Shaping a minibinder against the toxin RelE

A protein surface rich in charged and polar groups is already well served by water, and a binder has to compensate for the water it displaces. The site considered here, on the addiction module toxin RelE from Bacilli, poses this problem across a mix of strands, loops and helix. The starting binder has 87 residues. All structures and binding outcomes below are computed rather than measured, and they may be mistaken.

Target sequence: MHQIEWTEYSREDYDKLDGSQKVFVDKALNRIKLRGMGAGQPLHGALAQCNKLKNKKMGLRVIFREVKGKVEVIQVVVIGKRDNEAVYKIAENRIK

Starting binder sequence: MTKEEAIEVLKGIILKAKKENGGSLDLSNQKELISALAKDIAKLPMYTMFEVAKELGSRQQAYEVVDQIRDIFEDNGVKPKYRENDQ

A model of the two together, with the target as the first chain:
């Protein structure tokens, strides 16, 4: 079973969510704990190391990646709305 | 439909959306066409569709283009192809 690693930024992303958004994210994290990078769908380009899980109704995305040098540890990179592609730009900046 | 023909169809769809939406690659007005051609377009791997969208727009837009196409495929029971095969 995989472990979730939070960053200061992704923890803040989570903490500002409302209750229904947290319910979705908790379910997404459980899938990630169980399946690791087998969860969600792969991203491409500059985010090719990342996968995404989404809630279409909320417009919410959880972007995550493997942690180099750690066995079965998955880092949450960003939790955010797609809002004119903003979440992907934030993710790109965080994984630099 | 061949893979090469599917690429040209996809390019046409994206360029039409771009023209209609002032540079945005919102595919809302192309949903019916994509749905009708979903099995043919699905012959392309998702990373190929990403690269086509990136060339016709930007990398940021390409993330959402493939996201929209995946949603349309899902609504039509069509599985996206993520890995290039030897075909």
């Amino acid at each position: 079973m995989h472990q979730i690693e939070w960053t200061e930024y992704s923890r803040e992303d989570y903490d500002k969510l409302d209750g229904s958004q947290k319910v979705f994210v908790d379910k997404a994290l459980n899938r990630i704990k169980l399946r690791g990078m087998g969860a969600g769908q792969p991203l491409h380009g500059a985010l090719a190391q990342c996968n995404k899980l989404k809630n279409k109704k909320m417009g919410l995305r959880v972007i995550f990646r493997e942690v180099k040098g750690k066995v079965e540890v998955i880092q949450v990179v960003v939790i955010g709305k797609r809002d004119n592609e903003a979440v992907y730009k934030i993710a790109e900046n965080r994984i630099k | 439909m061949t893979k090469e023909e599917a690429i040209e169809v996809l390019k046409g769809i994206i360029l039409k959306a771009k023209k209609e939406n002032g540079g945005s690659l919102d595919l809302s007005n192309q949903k019916e066409l994509i749905s009708a051609l979903a099995k043919d377009i699905a012959k392309l791997p998702m990373y190929t569709m990403f690269e086509v969208a990136k060339e016709l727009g930007s990398r940021q837009q390409a993330y959402e283009v493939v996201d929209q196409i995946r949603d349309i495929f899902e609504d039509n029971g069509v599985k996206p192809k993520y890995r290039e095969n030897d075909q």

The binder's fourth helix supplies most of the starting interface. Its Glu64, Asp67 and Asp71 face a basic cluster on the target's strands, made of Lys52, Lys54 and Arg61, while its Arg59, Gln60 and Tyr63 reach target Glu92. From the third helix, binder Phe50 rests on a target loop at His44 and Gly45. Each round mutates the working design, meaning the best so far, and is judged against it.

Round 1 tries M46R+Y63L. Due to these mutations, the predicted interaction is severely undermined. Binder Met46 only grazes target His44, but binder Tyr63 lies against target Leu47, Tyr88 and Glu92 and hydrogen bonds to that glutamate. Leucine has neither the ring nor the hydroxyl, which may explain the loss. However, the variant cannot be placed reliably on the target, and neither mutation is tested alone.

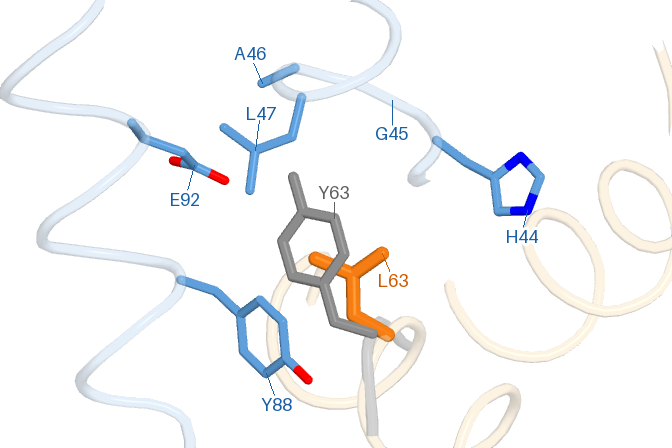
Y63L overlaid on the earlier pose near target Leu47, Tyr88 and Glu92, with the old side chain gray, the new one orange and target residues blue. Each close-up shows one of several predicted models, with close polar atoms joined by dashes; the text follows the consensus of the predictions, so the two can differ.

In round 2, the binder bearing E64S is predicted to engage the target far less tightly than the working design does. Binder Glu64 forms a salt bridge with target Arg61, hydrogen bonds to Tyr88 and touches Arg82 and Glu85. No dependable pose emerges for the variant, but a short, neutral serine probably cannot maintain these interactions.

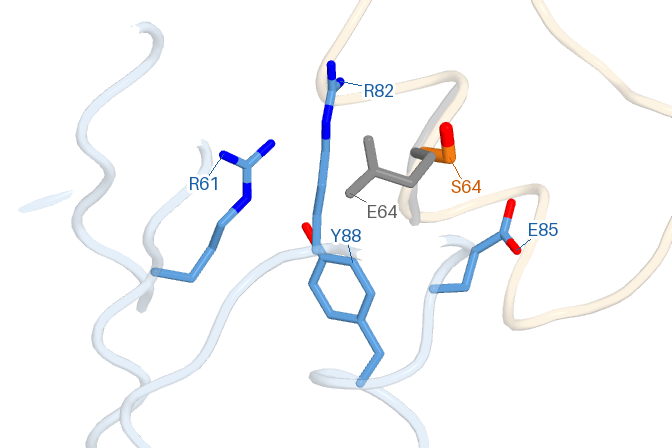
E64S overlaid on the earlier pose, with target Arg61, Arg82, Glu85 and Tyr88.

In round 3, D67E+D71E appears in the model to impair binding greatly. Binder Asp67 pairs with the target's whole basic cluster, and binder Asp71 with target Lys54. Glutamate keeps the charge but adds a methylene group, and the pose becomes uncertain. This suggests that side-chain length matters at one or both positions.

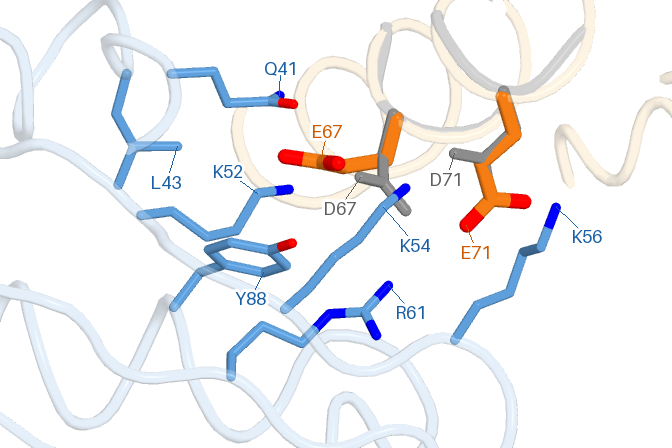
D67E+D71E overlaid on the earlier pose, with target Lys52, Lys54, Lys56 and Arg61.

Round 4 tests Q61F. As a variant of the working design, it is a much weaker predicted binder. Binder Gln61 hardly reaches target Glu85, so lost contacts do not explain the result. A bulky ring may be hard to accommodate here, though there is no reliable pose to check.

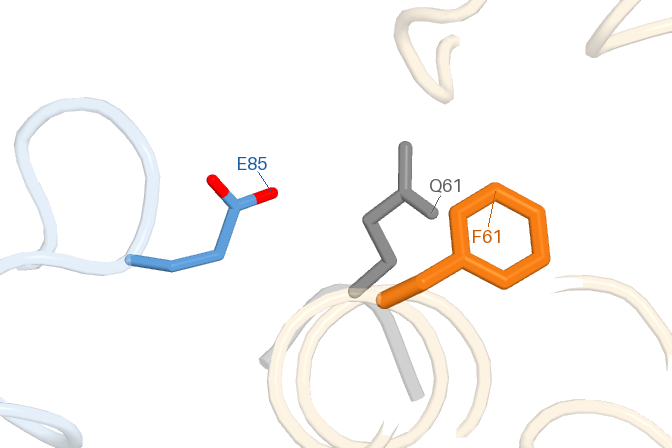
Q61F overlaid on the earlier pose, beside target Glu85.

Round 5 introduces M46L+F50N. Due to this pair, the modelled interaction is badly undermined, leaving no clear binding arrangement. Binder Met46 is marginal to the interface, whereas binder Phe50 covers target His44 and Gly45. Glycine leaves the backbone exposed for a flat ring to lie on, and a small, polar asparagine is probably a poor substitute. M46L may also contribute.

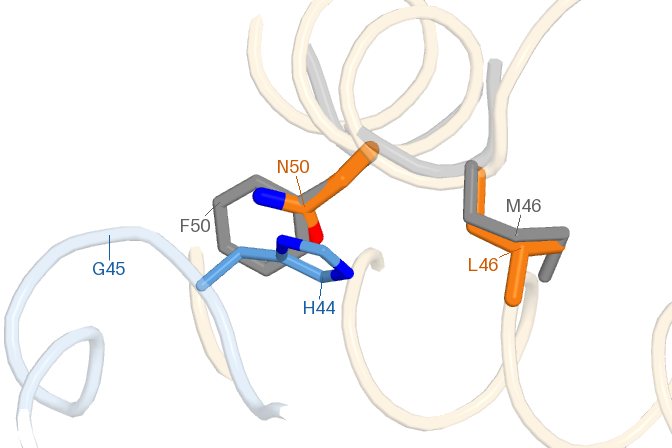
M46L+F50N overlaid on the earlier pose, with target His44 and Gly45.

In round 6, the binder bearing E64Q is expected to hold the target far less tightly than the working design does. Glutamine nearly matches the shape of binder Glu64 but has no charge, and the variant finds no trustworthy pose. Together with the serine result, this suggests that the charge matters while this residue is paired with target Arg61.

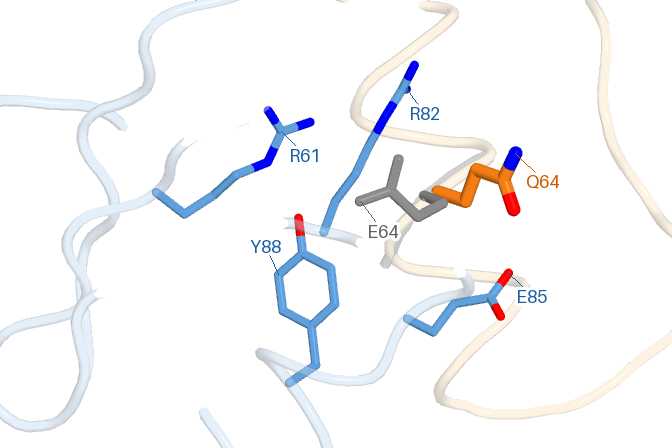
E64Q overlaid on the earlier pose, with target Arg61, Arg82, Glu85 and Tyr88.

In round 7, R59E appears to improve predicted binding, and it enters the working design. The mutation gives up a salt bridge from binder Arg59 to target Glu92 and leaves like charges close together. In exchange, binder Glu59 hydrogen bonds to the backbone of target Ala46, and binder Tyr63 to the backbone of target His44. A better hold on this loop seems to outweigh the electrostatic cost.

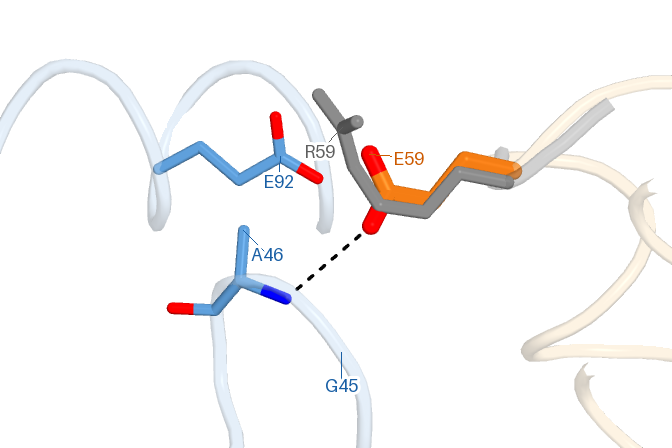
R59E with target Gly45, Ala46 and Glu92.

Round 8 brings F50T+V66Y. This variant of the working design is computed to be a far weaker binder. Threonine removes the binder ring that covers target His44 and Gly45, while tyrosine adds bulk where binder Val66 just brushes His44. Lost packing or crowding could be responsible, and without a credible pose the question stays open.

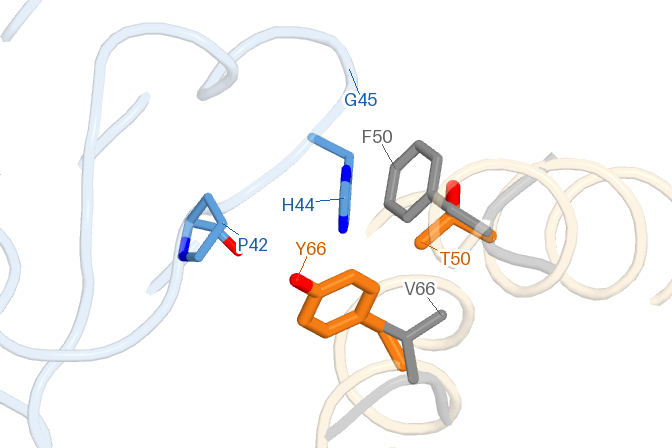
F50T+V66Y overlaid on the earlier pose, with target Pro42, His44 and Gly45.

Round 9 tries R70E. Due to this mutation, the predicted interaction is greatly reinforced, and the change is kept. Binder Arg70 merely leans on target Gln41, whereas Glu70 forms salt bridges with target Lys52 and Lys54. Replacing a positive charge with a negative one beside these lysines is the likely benefit.

Other contacts shift as well. Binder Tyr63 gains contacts with target His44 and Ala46 but loses its hydrogen bond to Glu92, and binder Asp67 adds a backbone hydrogen bond with target Lys54. Binder Glu64 no longer bonds to target Arg61 or Tyr88.

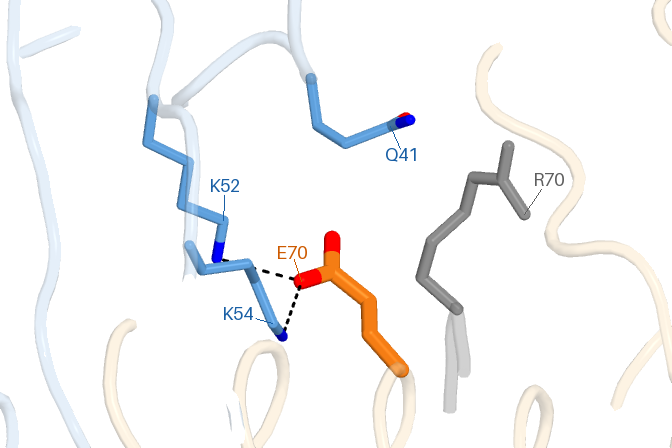
R70E with target Gln41, Lys52 and Lys54.

In round 10, the binder bearing Y47E+R83Y is predicted to engage the target more tightly than the working design does, and both mutations are carried forward. Binder position 47 largely lets go of target His44, while binder position 83, previously without a lasting contact, now lays a tyrosine against target Pro42 and His44. Aromatic rings suit proline and histidine surfaces, but the gain cannot be assigned to either mutation alone.

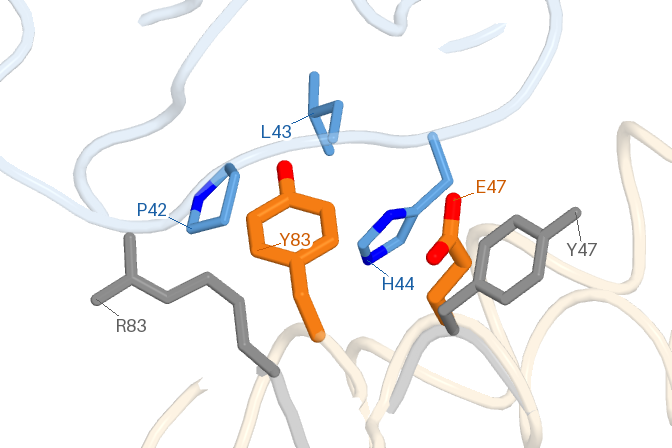
Y47E+R83Y with target Pro42, Leu43 and His44.

In round 11, E70Q appears to impair modelled binding sharply. The salt bridges from binder Glu70 to target Lys52 and Lys54 give way to a hydrogen bond with Lys52. New bridges from binder Asp67 and Asp71 to target Arg82 do not make up the difference. Because the side chain barely changes size, the comparison points to negative charge as the useful property.

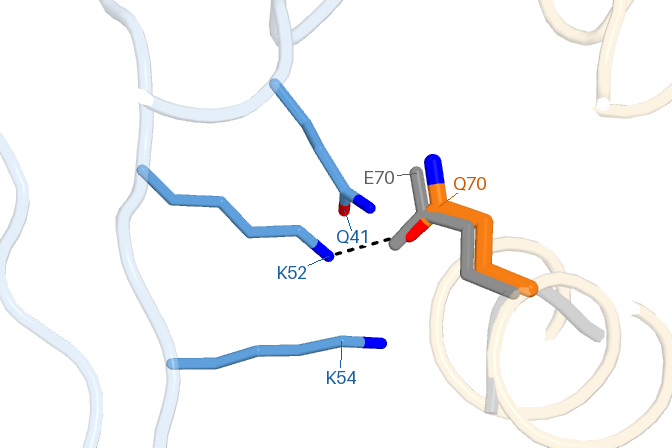
E70Q with target Gln41, Lys52 and Lys54.

Round 12 tests Q60V+E64Q. As a variant of the working design, this is a stronger predicted binder, and it takes over. Binder Val60 gives up the glutamine's hydrogen bonds to target Lys89 and Glu92 and sits against Glu85 and Lys89, whose carbon chains offer some nonpolar surface. Binder Tyr63 regains its hydrogen bond to target Glu92.

Binder Gln64 loses a salt bridge to target Arg82 but still touches it and still bonds to the backbone of Glu85. The same mutation is very costly in round 6. It may be tolerated now because position 64 no longer pairs with target Arg61, or because the valine compensates.

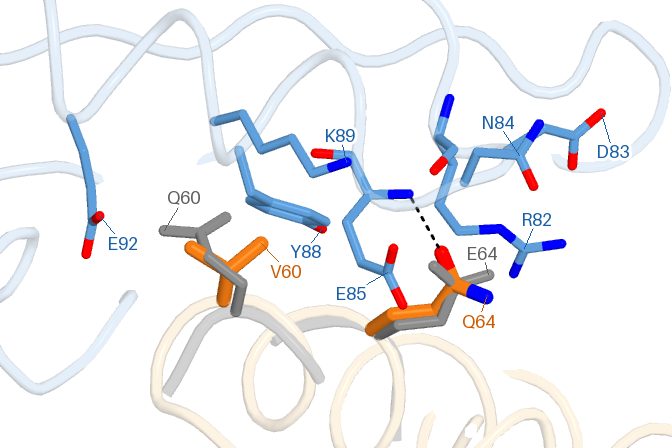
Q60V+E64Q with target Arg82, Glu85, Lys89 and Glu92.

Round 13 applies V60Q. Due to this reversal, the computed interaction is undermined. Binder Gln60 recovers its hydrogen bonds to target Lys89 and Glu92, while binder Tyr63 loses its hold on Glu92, so the two binder residues may compete for that partner. This isolates a benefit of valine, without showing whether E64Q helps.

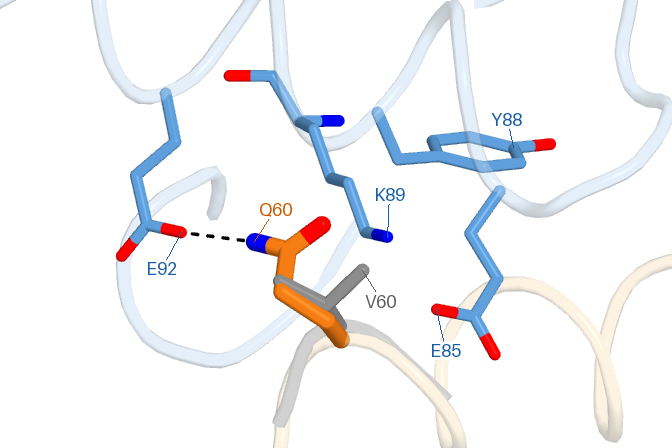
V60Q with target Glu85, Tyr88, Lys89 and Glu92.

In round 14, the binder bearing E59L+E74K is expected to engage the target much less tightly than the working design does. Binder Leu59 touches target Glu92 without repulsion, but it cannot keep the hydrogen bond to Ala46. Binder Glu74 has a salt bridge with target Lys56, whereas Lys74 finds no steady partner. Binder Tyr63 and Gln64 also lose hydrogen bonds. Either mutation could account for much of the loss.

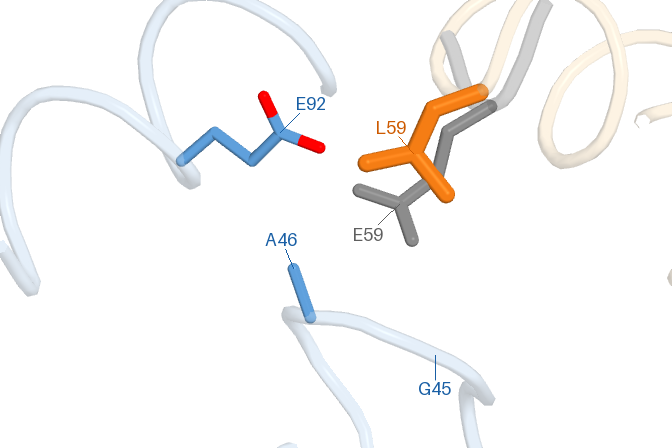
E59L with target Gly45, Ala46 and Glu92.

In round 15, M46Q appears to impair predicted binding. Binder Gln46 hydrogen bonds to target His44, which the methionine only skims, and nearby packing increases. Elsewhere, binder Asp67 and Glu74 lose salt bridges to target Lys52 and Lys56 respectively, and binder Tyr82 loses a hydrogen bond to target Gln41. The local gain seems to come at the expense of more valuable contacts.

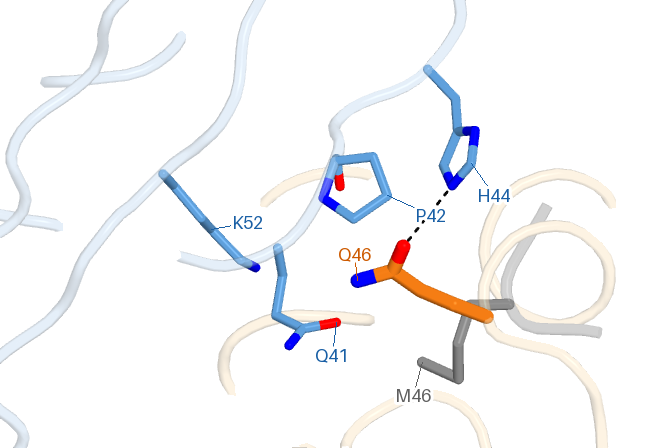
M46Q with target Gln41, Pro42, His44 and Lys52.

Round 16 tests D67A. This variant is modelled as a far weaker binder than the working design. Binder Asp67 bridges to target Lys52, Lys54 and Arg61, touches Arg82 and hydrogen bonds to Tyr88. Alanine's methyl group offers no charge or hydrogen bond, and no convincing pose remains. The aspartate is probably a central anchor.

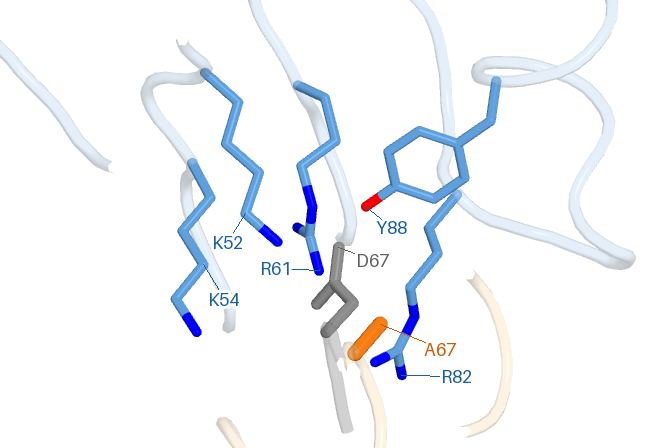
D67A overlaid on the earlier pose, with target Lys52, Lys54, Arg61, Arg82 and Tyr88.

Round 17 introduces M46S+D71N. Due to these mutations, the predicted interaction is strongly undermined. Binder Ser46 gains a hydrogen bond to target His44, but binder Asn71 replaces salt bridges to target Lys54 and Arg61 with a hydrogen bond to Lys54. Binder Glu74 also parts from target Lys56. The lost charge is a plausible cause, although round 15 shows that a polar residue at position 46 can carry its own cost.

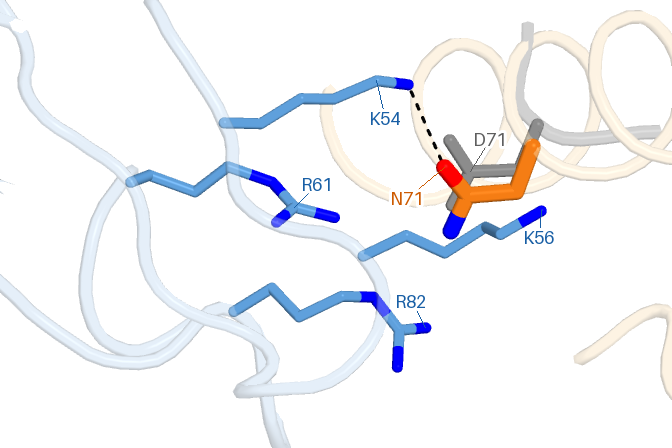
D71N with target Lys54, Lys56, Arg61 and Arg82.

In round 18, the binder bearing V60M is predicted to engage the target less tightly than the working design does. The longer binder Met60 leaves target Glu85 and lies across Tyr88, Lys89 and Glu92. Binder Tyr63 loses its contacts with Glu92, and binder Glu74 its bridge to target Lys56, though binder Asp71 gains one to target Arg82. Like glutamine, methionine may reach far enough to displace the tyrosine.

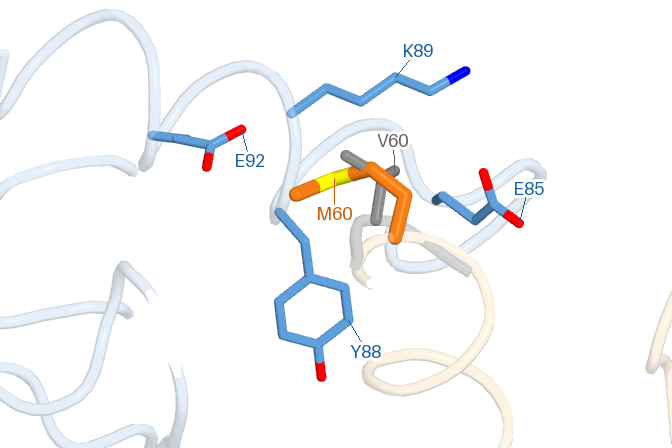
V60M with target Glu85, Tyr88, Lys89 and Glu92.

The best design overall comes from round 12. It carries Y47E+R59E+Q60V+E64Q+R70E+R83Y and is predicted to bind far better than the start, with a confidently modelled interface.

Final binder sequence: MTKEEAIEVLKGIILKAKKENGGSLDLSNQKELISALAKDIAKLPMETMFEVAKELGSEVQAYQVVDQIEDIFEDNGVKPKYYENDQ

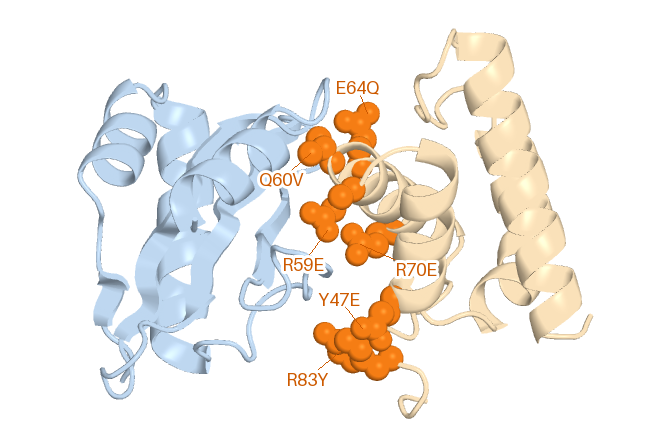
The final complex, with the target pale blue, the binder pale orange and the side chains that differ from the start as orange spheres.

Above all, the predictions favor an acidic helix face opposite target Lys52, Lys54, Lys56 and Arg61. Binder Asp67 and Glu70 have the clearest support from single mutations, and Asp71, Glu74 and Asp75 extend the network of salt bridges. Along the target loop from Gln41 to Leu47, the favored binder offers the rings of Phe50, Tyr63, Tyr82 and Tyr83, with Glu59 and Tyr63 hydrogen bonding to the target backbone. The evidence for those rings comes only from contacts and paired mutations.

Opposite the target helix, the predictions prefer a compact valine at binder position 60, which seems to leave target Glu92 available to binder Tyr63. Binder position 64 depends on its surroundings, favoring glutamate at the start and accepting glutamine in the final design. The predictions argue against neutralizing the central acids, lengthening binder Asp67 and Asp71 together, and placing a long side chain at binder position 60, phenylalanine at 61 or a polar residue at 46.